# Nanobody designs against BioD

The target is the bacterial ATP-dependent dethiobiotin synthetase BioD.

Target sequence: MSGFFITGTDTGVGKTFFTKGLASALRQRGMRVGVMKPVETGCGPPEKRHPADALTLATAAGNDFDLACICPYQFEAPLAPEVAAHLEGQKIDSQVIVSAYQTISSQCDITLVEGAGGLMVPISHSYTMADLASDLQAPLLLVIDSKLGAVNHTLLTLETAASHNLEVRGYVLNQVSPEADLASETNAELLSRHTDIPCLGAISWSPVPDHDQTEIINNAIDWNMLLGSERQDLLDRFANRRGHTT

Starting nanobody, numbered sequentially along the chain: EVQLQASGGGFVQPGGSLRLSCAASGYLSSREPIGWFRQAPGKEREFVSAITGGDDPKTYYADSVKGRFTISRDNSKNTVYLQMNSLRAEDTATYYCAPIGKDSAVSLSSFYDYWGQGTQVTVSS

Folding the sequences together gives this model.
Amino acid sequence: MSGFFITGTDTGVGKTFFTKGLASALRQRGMRVGVMKPVETGCGPPEKRHPADALTLATAAGNDFDLACICPYQFEAPLAPEVAAHLEGQKIDSQVIVSAYQTISSQCDITLVEGAGGLMVPISHSYTMADLASDLQAPLLLVIDSKLGAVNHTLLTLETAASHNLEVRGYVLNQVSPEADLASETNAELLSRHTDIPCLGAISWSPVPDHDQTEIINNAIDWNMLLGSERQDLLDRFANRRGHTT
Amino acid sequence: EVQLQASGGGFVQPGGSLRLSCAASGYLSSREPIGWFRQAPGKEREFVSAITGGDDPKTYYADSVKGRFTISRDNSKNTVYLQMNSLRAEDTATYYCAPIGKDSAVSLSSFYDYWGQGTQVTVSS
């Protein structure tokens, strides 16, 4: 496998925060990291486009690729991808995305692709984020908000992945607010009882700057479970490059 | 989740007017974008109009309804409206409303009636 597809139960679960931190942590370990936000909406008018998520990811990965390759589809309106594209008289071509992924991933140790919204978000006629993840052959990383109701959303997302024959490498519990949440502690326990999909880690909220958040992700993620037998080559380089036991 | 219910449809002559309402059955954030869609018999669902949330909402219209339809929202009533003027026979359809934010599973090609029953608008002489 050449990359992961990062998805979540919905917008606001911290997909960009997680993907940024994961890219930064991999880069600290000496990897050449690719990133993509294939479709980003809410980018503002054509003369002043600002694909905030794609720019955040590009910076975290070291700014090695053109933004047009990282984010081929940027639309003005902060709406669902297919609607936003329609308002500009455009259609999203999945082959443009697949080709950009191949270009980036051929030059990287690993490529992280951040989806727009959740897995069932459509991007073109009868084609969803789930179909894109399948066409990229990228295992899913599922980012879960640890708030009330997240277990039901997570189980529905896992069922959708299974019905599309998508590999879910694991899920990450992300605390998006500073308060300790009793539901988040219960959510972890309930999920472990209802699915065999592994928990890759739990990320606590922190008020500190971005570099501290990278260390939080670096320490919270089970790297052996994430990279496993498929990318043992990368795990071997971790030990050689940093002298770090993990 | 929140279910949005469209209402206000009816029978009207060509050139007439109707106002549709889209009301939430539960909490709906004033920041959530809302869209109107319609489906005529034997046709796929098509986009009609959208309004974003927040303090400076923006509006969007399909070319076929520009200048005739006006979307608005009243956050104090948790309701989005579609004012339809100068109605034509081709506007005859069942009208639906749905959240269309970045997480929406709305598809221009989907016919599934997850959004409720919609409201029928019939324009005939």

All structures and binding effects described here are computed predictions, and none has been measured.

## CDR1 and CDR3 along the target's loops

Once P33L, D103L and S107N are made in the binder, the predicted interaction is severely undermined. Originally, P33 in CDR1 rests against the target's L79. In CDR3, D103 hydrogen-bonds to the target's T11 and S107 lies against the target's P122. The variant cannot be placed reliably, and the three mutations' effects cannot be separated.

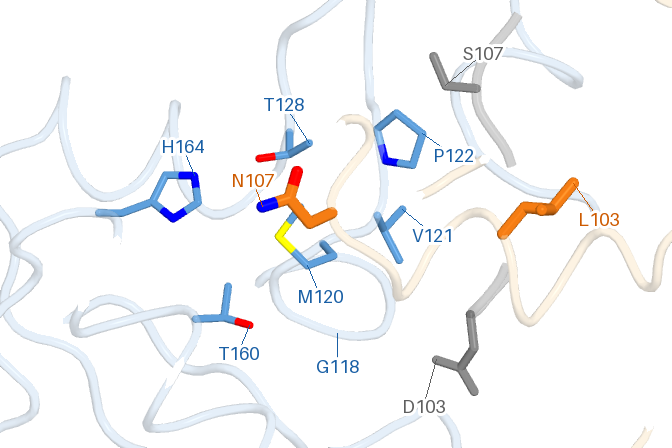
D103L and S107N, overlaid on the earlier pose near the target's M120, V121 and P122, with old side chains gray, new ones orange and target residues blue. Here and below, any dashes link polar atoms that lie close in one sampled model; only those that persist from model to model count as bonds in the text.

As a result of V106L in CDR3, predicted affinity decreases. Valine grazes the target's E82 and P122, while the longer leucine grazes only P122. Such faint contacts do little to explain the loss.

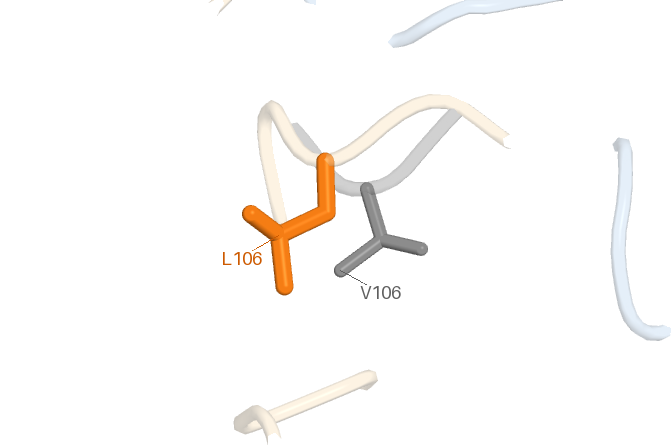
V106L, with no target residue close enough to draw.

With S109T in CDR3, the computed binding verdict is an improvement. Serine already lies against the target's H125, and threonine keeps that contact while adding a hydrogen bond to it. Its extra methyl group may help orient the hydroxyl. S109T is carried forward.

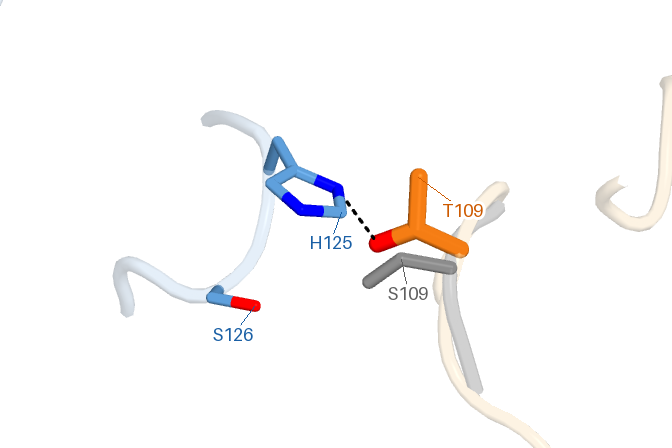
S109T with the target's H125 and S126.

## CDR3 at the target's P78–A80 loop

Against the target, the I100R variant is predicted to perform far worse than the best design so far. The binder's I100 sits against the target's L79 and makes a backbone-to-backbone hydrogen bond with the target's A80. With arginine, no dependable binding arrangement emerges. A long, charged side chain probably fits poorly on this hydrophobic patch.

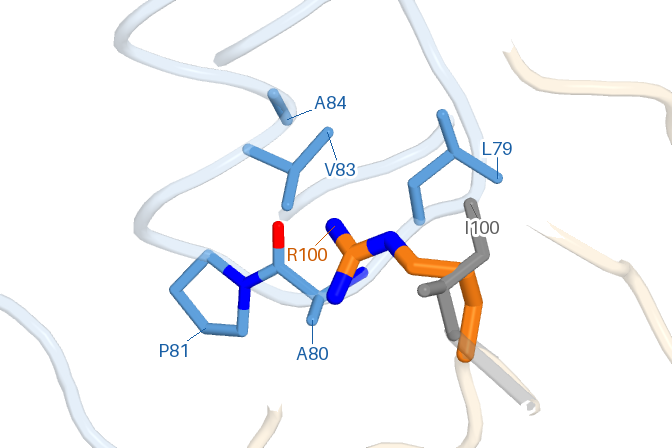
I100R, overlaid on the earlier pose, with the target's L79, A80 and V83.

Under the K102S variant, the interaction is expected to be essentially unaffected. Lysine hydrogen-bonds to the backbone of the target's T41 and leans on the target's P78, whereas serine only brushes these and nearby residues. The binder's I100 also trades contact with the target's L79 for V83. The lysine's contacts appear dispensable, but the mutation is not kept.

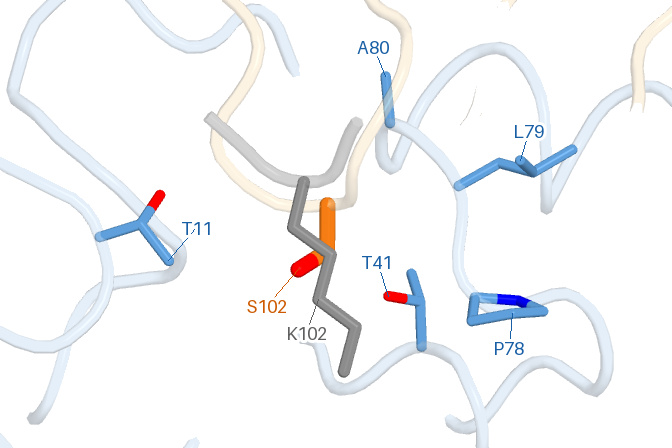
K102S with the target's T41, P78, L79 and A80.

Once I100V is made, the modelled interaction is strengthened. Valine preserves the backbone hydrogen bond to the target's A80 but gives up isoleucine's contact with the target's L79. The contacts show no obvious gain, though a shorter hydrophobic side chain may let the loop settle more easily. I100V joins S109T in the best design so far.

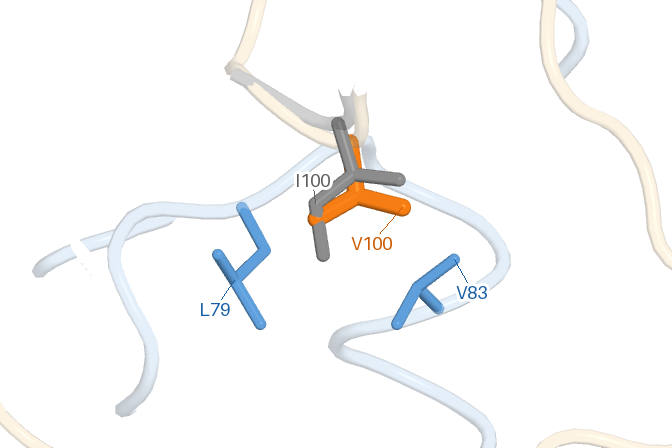
I100V with the target's L79 and V83.

## Around the target's L79 and H125

As a result of P33K, T109P and F111W together, predicted affinity drops sharply. Beforehand, the binder's P33 meets the target's L79, T109 hydrogen-bonds to the target's H125, and F111 skims the target's S126. The variant has no reliable placement. Charge beside a leucine, a proline constraining CDR3 or a bulkier ring could each contribute.

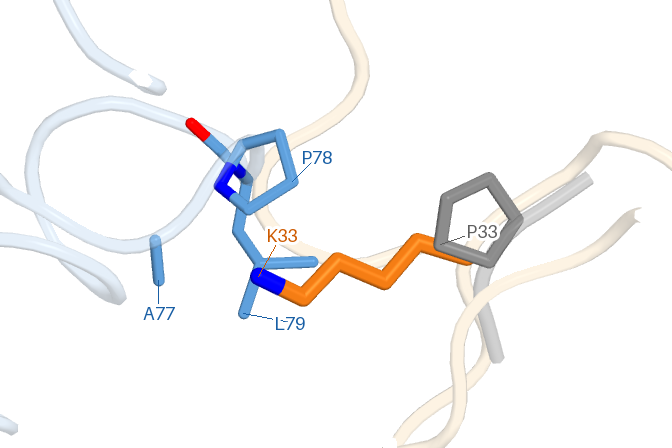
P33K, overlaid on the earlier pose, with the target's A77, P78 and L79.

For T109H, the computed binding verdict is little change. Histidine loses threonine's contact and hydrogen bond with the target's H125 and finds no lasting partner. The binder's L108 also stops resting against the target's E82 and H86. The contacts do not explain why these losses are tolerated, and T109 stays.

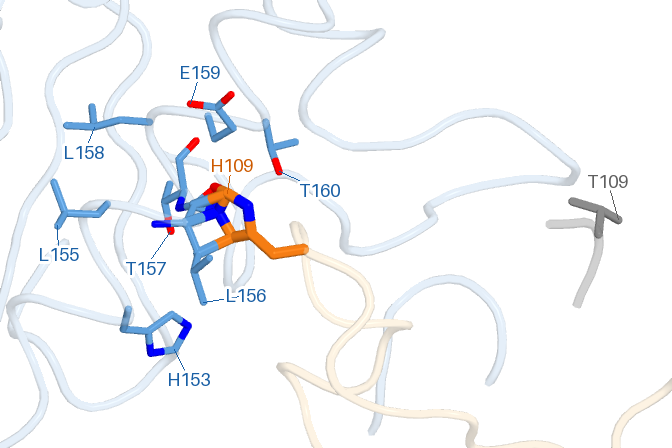
T109H, with the old binder overlaid on the new pose, near the target's H153, L156 and T160.

Against the target, the T109Y variant is expected to perform on par with the best design so far. Tyrosine lies against the target's H125 and E82 without threonine's hydrogen bond, while the binder's L108 loses packing against E82. Position 109 seems to accept rings without profiting from them, and T109 is again retained.

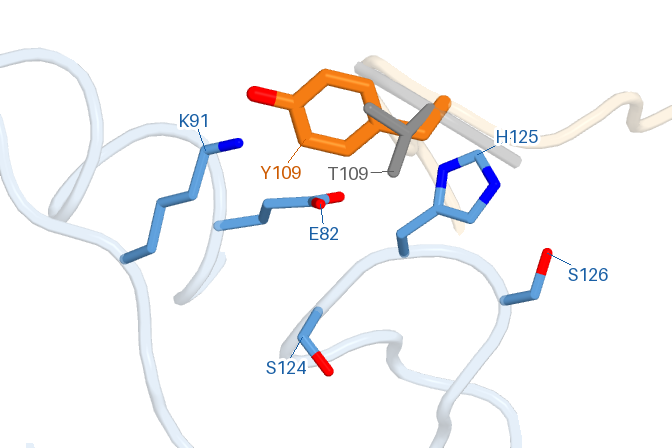
T109Y with the target's E82, H125 and S126.

## CDR3 at the target's D10 and T11

Under the D103R variant, the interaction is predicted to be strongly disfavoured. The binder's aspartate touches the target's D10 and T11 and hydrogen-bonds to both the side chain and backbone of T11. A positive charge might seem a natural partner for D10, yet the arginine variant cannot be positioned with confidence.

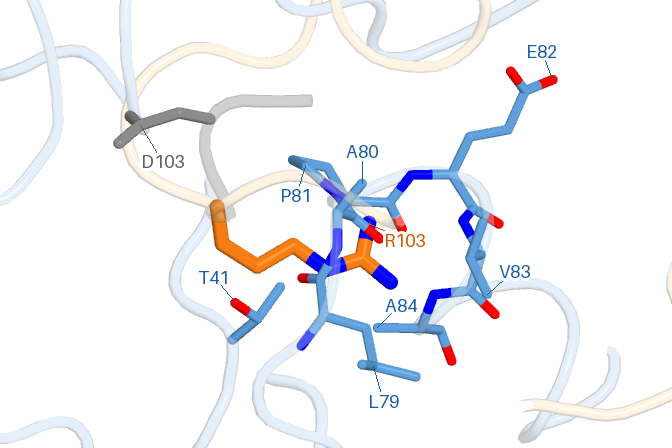
D103R, overlaid on the earlier pose, with the target's T41, A80, P81 and E82.

Once D103K is made, the computed interaction is badly undermined. Lysine makes only glancing contact with the target's D10, T11 and V121, and the hydrogen bonds are gone. This suggests that a short hydrogen-bond acceptor matters more here than a charge opposite to D10's.

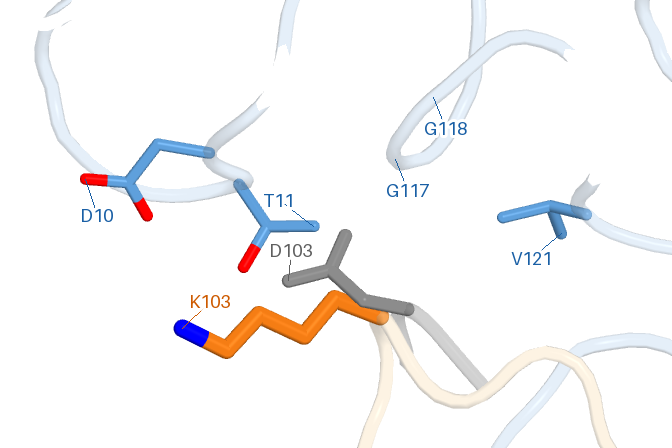
D103K with the target's D10, T11 and V121.

As a result of D103W, Y112W and Y114W, all in CDR3, predicted affinity decreases steeply. W103 spreads over the target's G8 through T11, G117 and G118, but lacks aspartate's hydrogen bonds. W112 loses tyrosine's contact with the target's M120, and position 114 has no persistent contact either way. Position 103 is a plausible culprit, though this design does not isolate it.

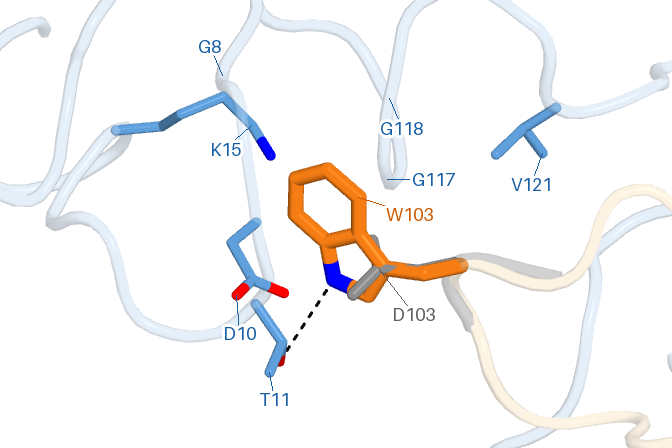
D103W with the target's G8, D10, T11, G117 and G118.

## CDR1 and CDR3 around the target's L79, E82 and G117

With S107Y, the modelled binding verdict is a decline. Serine hydrogen-bonds to the target's E82 and lies against the target's P122, and tyrosine does neither. The binder moves, and although its D103 gains contact with the target's G117, L108 loses packing against the target's E82 and H86, and T109 loses its bond to the target's H125. The ring is probably too bulky here.

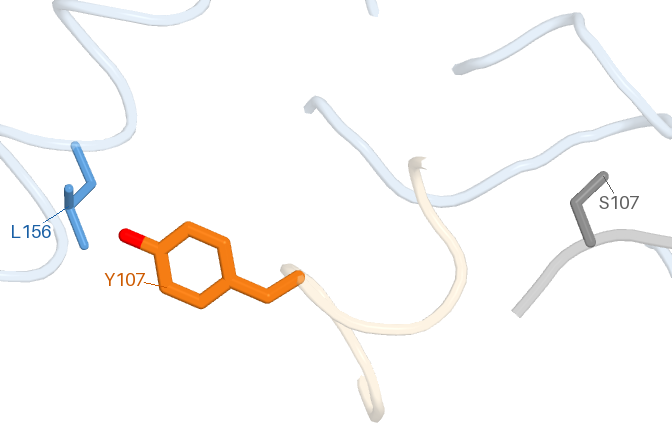
S107Y, with the old binder overlaid on the new pose, near the target's L156.

Against the target, the R31D variant is predicted to outperform the best design so far. Neither arginine nor aspartate at this CDR1 position makes sustained contact with the target. The contacts therefore offer no explanation, though the charge reversal could act at a distance or alter the loop's shape. R31D is carried forward.

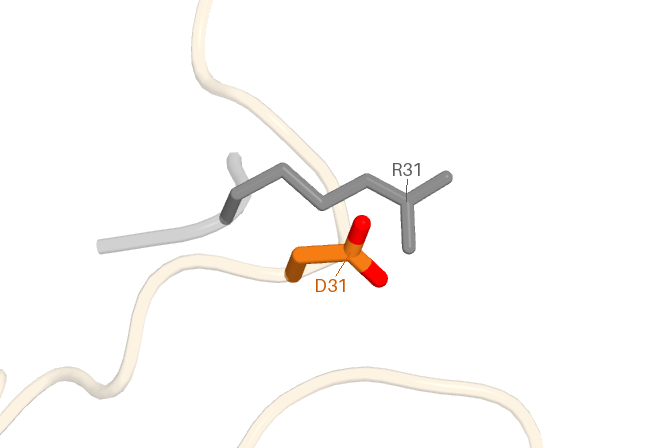
R31D, with no target residue near enough to show.

Under the variant combining S107G, T109S and Y112N, the interaction is expected to be favoured. G107 gives up serine's hydrogen bond to the target's E82 and only skims E82 and P122. Threonine at 109 had also been bonding to E82, whereas the restored serine keeps the contact with the target's H125 and hydrogen-bonds to it and to the backbone of the target's S126. N112 drops tyrosine's faint contact with the target's M120.

Elsewhere, the binder's A50 and V100 gain contacts with the target's L79 and V83, respectively. Smaller side chains may let the binder seat more closely, but no single mutation can be credited. All three are kept.

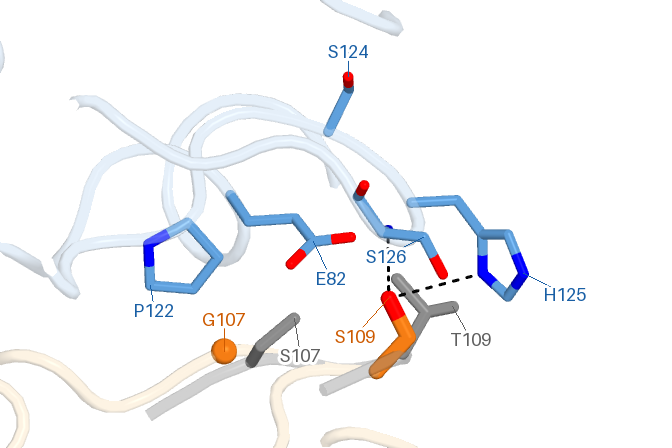
T109S and S107G with the target's E82, P122, H125 and S126.

Once P33L is made on its own, the predicted interaction is greatly weakened. Leucine touches the target's P78 in place of proline's partner, L79, and the binder is displaced. Its F47, Y60 and V100 lose contact with the target's H86, L87 and V83, respectively. Proline's compact, rigid ring probably helps seat this whole face.

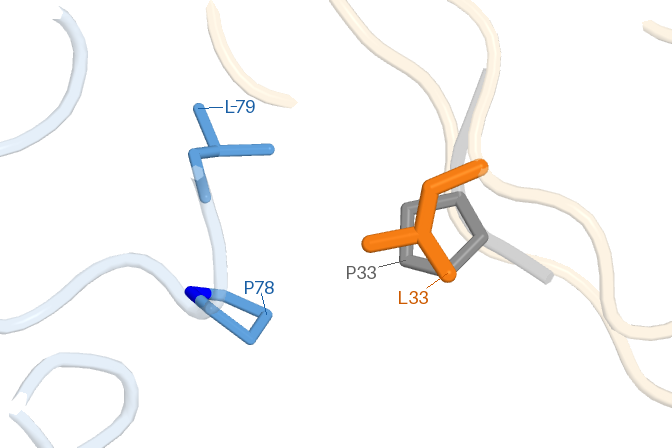
P33L with the target's P78 and L79.

As a result of D103Y, computed affinity falls by a wide margin. In the best design so far, the binder's D103 touches the target's T11 and G117 and hydrogen-bonds to the G117 backbone. Tyrosine keeps both contacts but loses the bond, and the binder's A50 parts from the target's L79. Again, bulk seems a poor substitute for aspartate's hydrogen bonding.

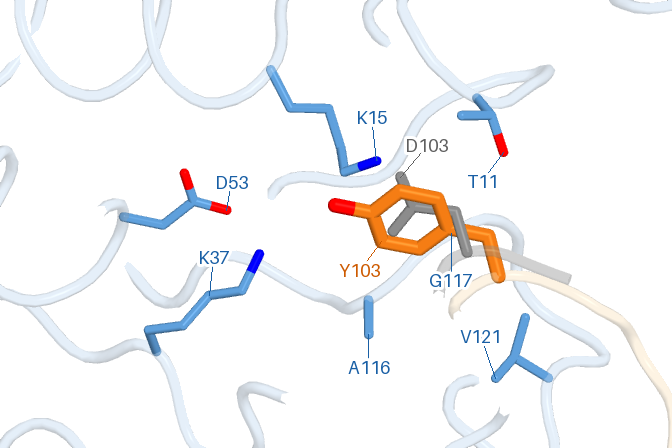
D103Y with the target's T11, K15 and G117.

## What BioD wants from a binder

The best design overall carries R31D, I100V, S107G and Y112N, with position 109 back at serine. It is predicted to bind far better than the starting nanobody, through a confidently modelled interface.

Final sequence: EVQLQASGGGFVQPGGSLRLSCAASGYLSSDEPIGWFRQAPGKEREFVSAITGGDDPKTYYADSVKGRFTISRDNSKNTVYLQMNSLRAEDTATYYCAPVGKDSAVGLSSFNDYWGQGTQVTVSS

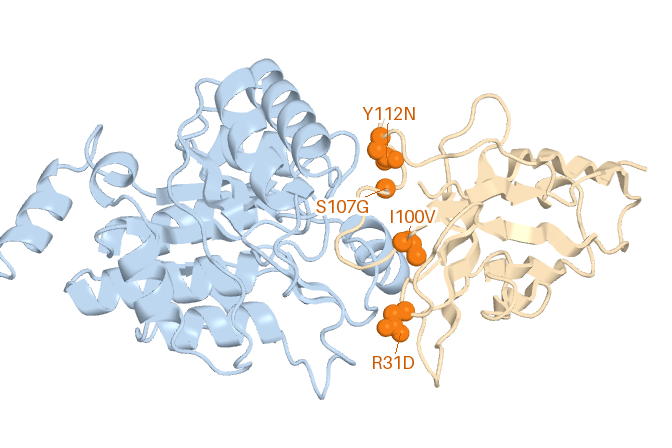
The final complex, with the target pale blue, the binder pale orange and side chains that differ from the start as orange spheres.

The predictions favor a largely hydrophobic face over the target's A77–L79 loop and its helical V83, H86 and L87. The binder supplies this through P33, A50 and T52 and the framework aromatics F37, F47 and Y60, of which only P33 is varied here. Position 100 does best with a small hydrophobic valine, whose backbone joins that of G101 in hydrogen-bonding to the target's A80.

Further along the binder's CDR3, the predictions favor aspartate at 103, accepting hydrogen bonds near the target's T11 and G117. L108 meets the target's E82 and H86, and serine or threonine at 109 suits the target's H125. Position 107 appears to prefer a small residue, while 102 tolerates serine and 109 tolerates rings. Aspartate at 31 is favored despite lacking a direct partner.

The substitutions predicted to cost most, and so to be avoided, are leucine at binder position 33, arginine at 100, and basic or aromatic residues at 103. Leucine at 106 and tyrosine at 107 carry smaller but clear predicted penalties.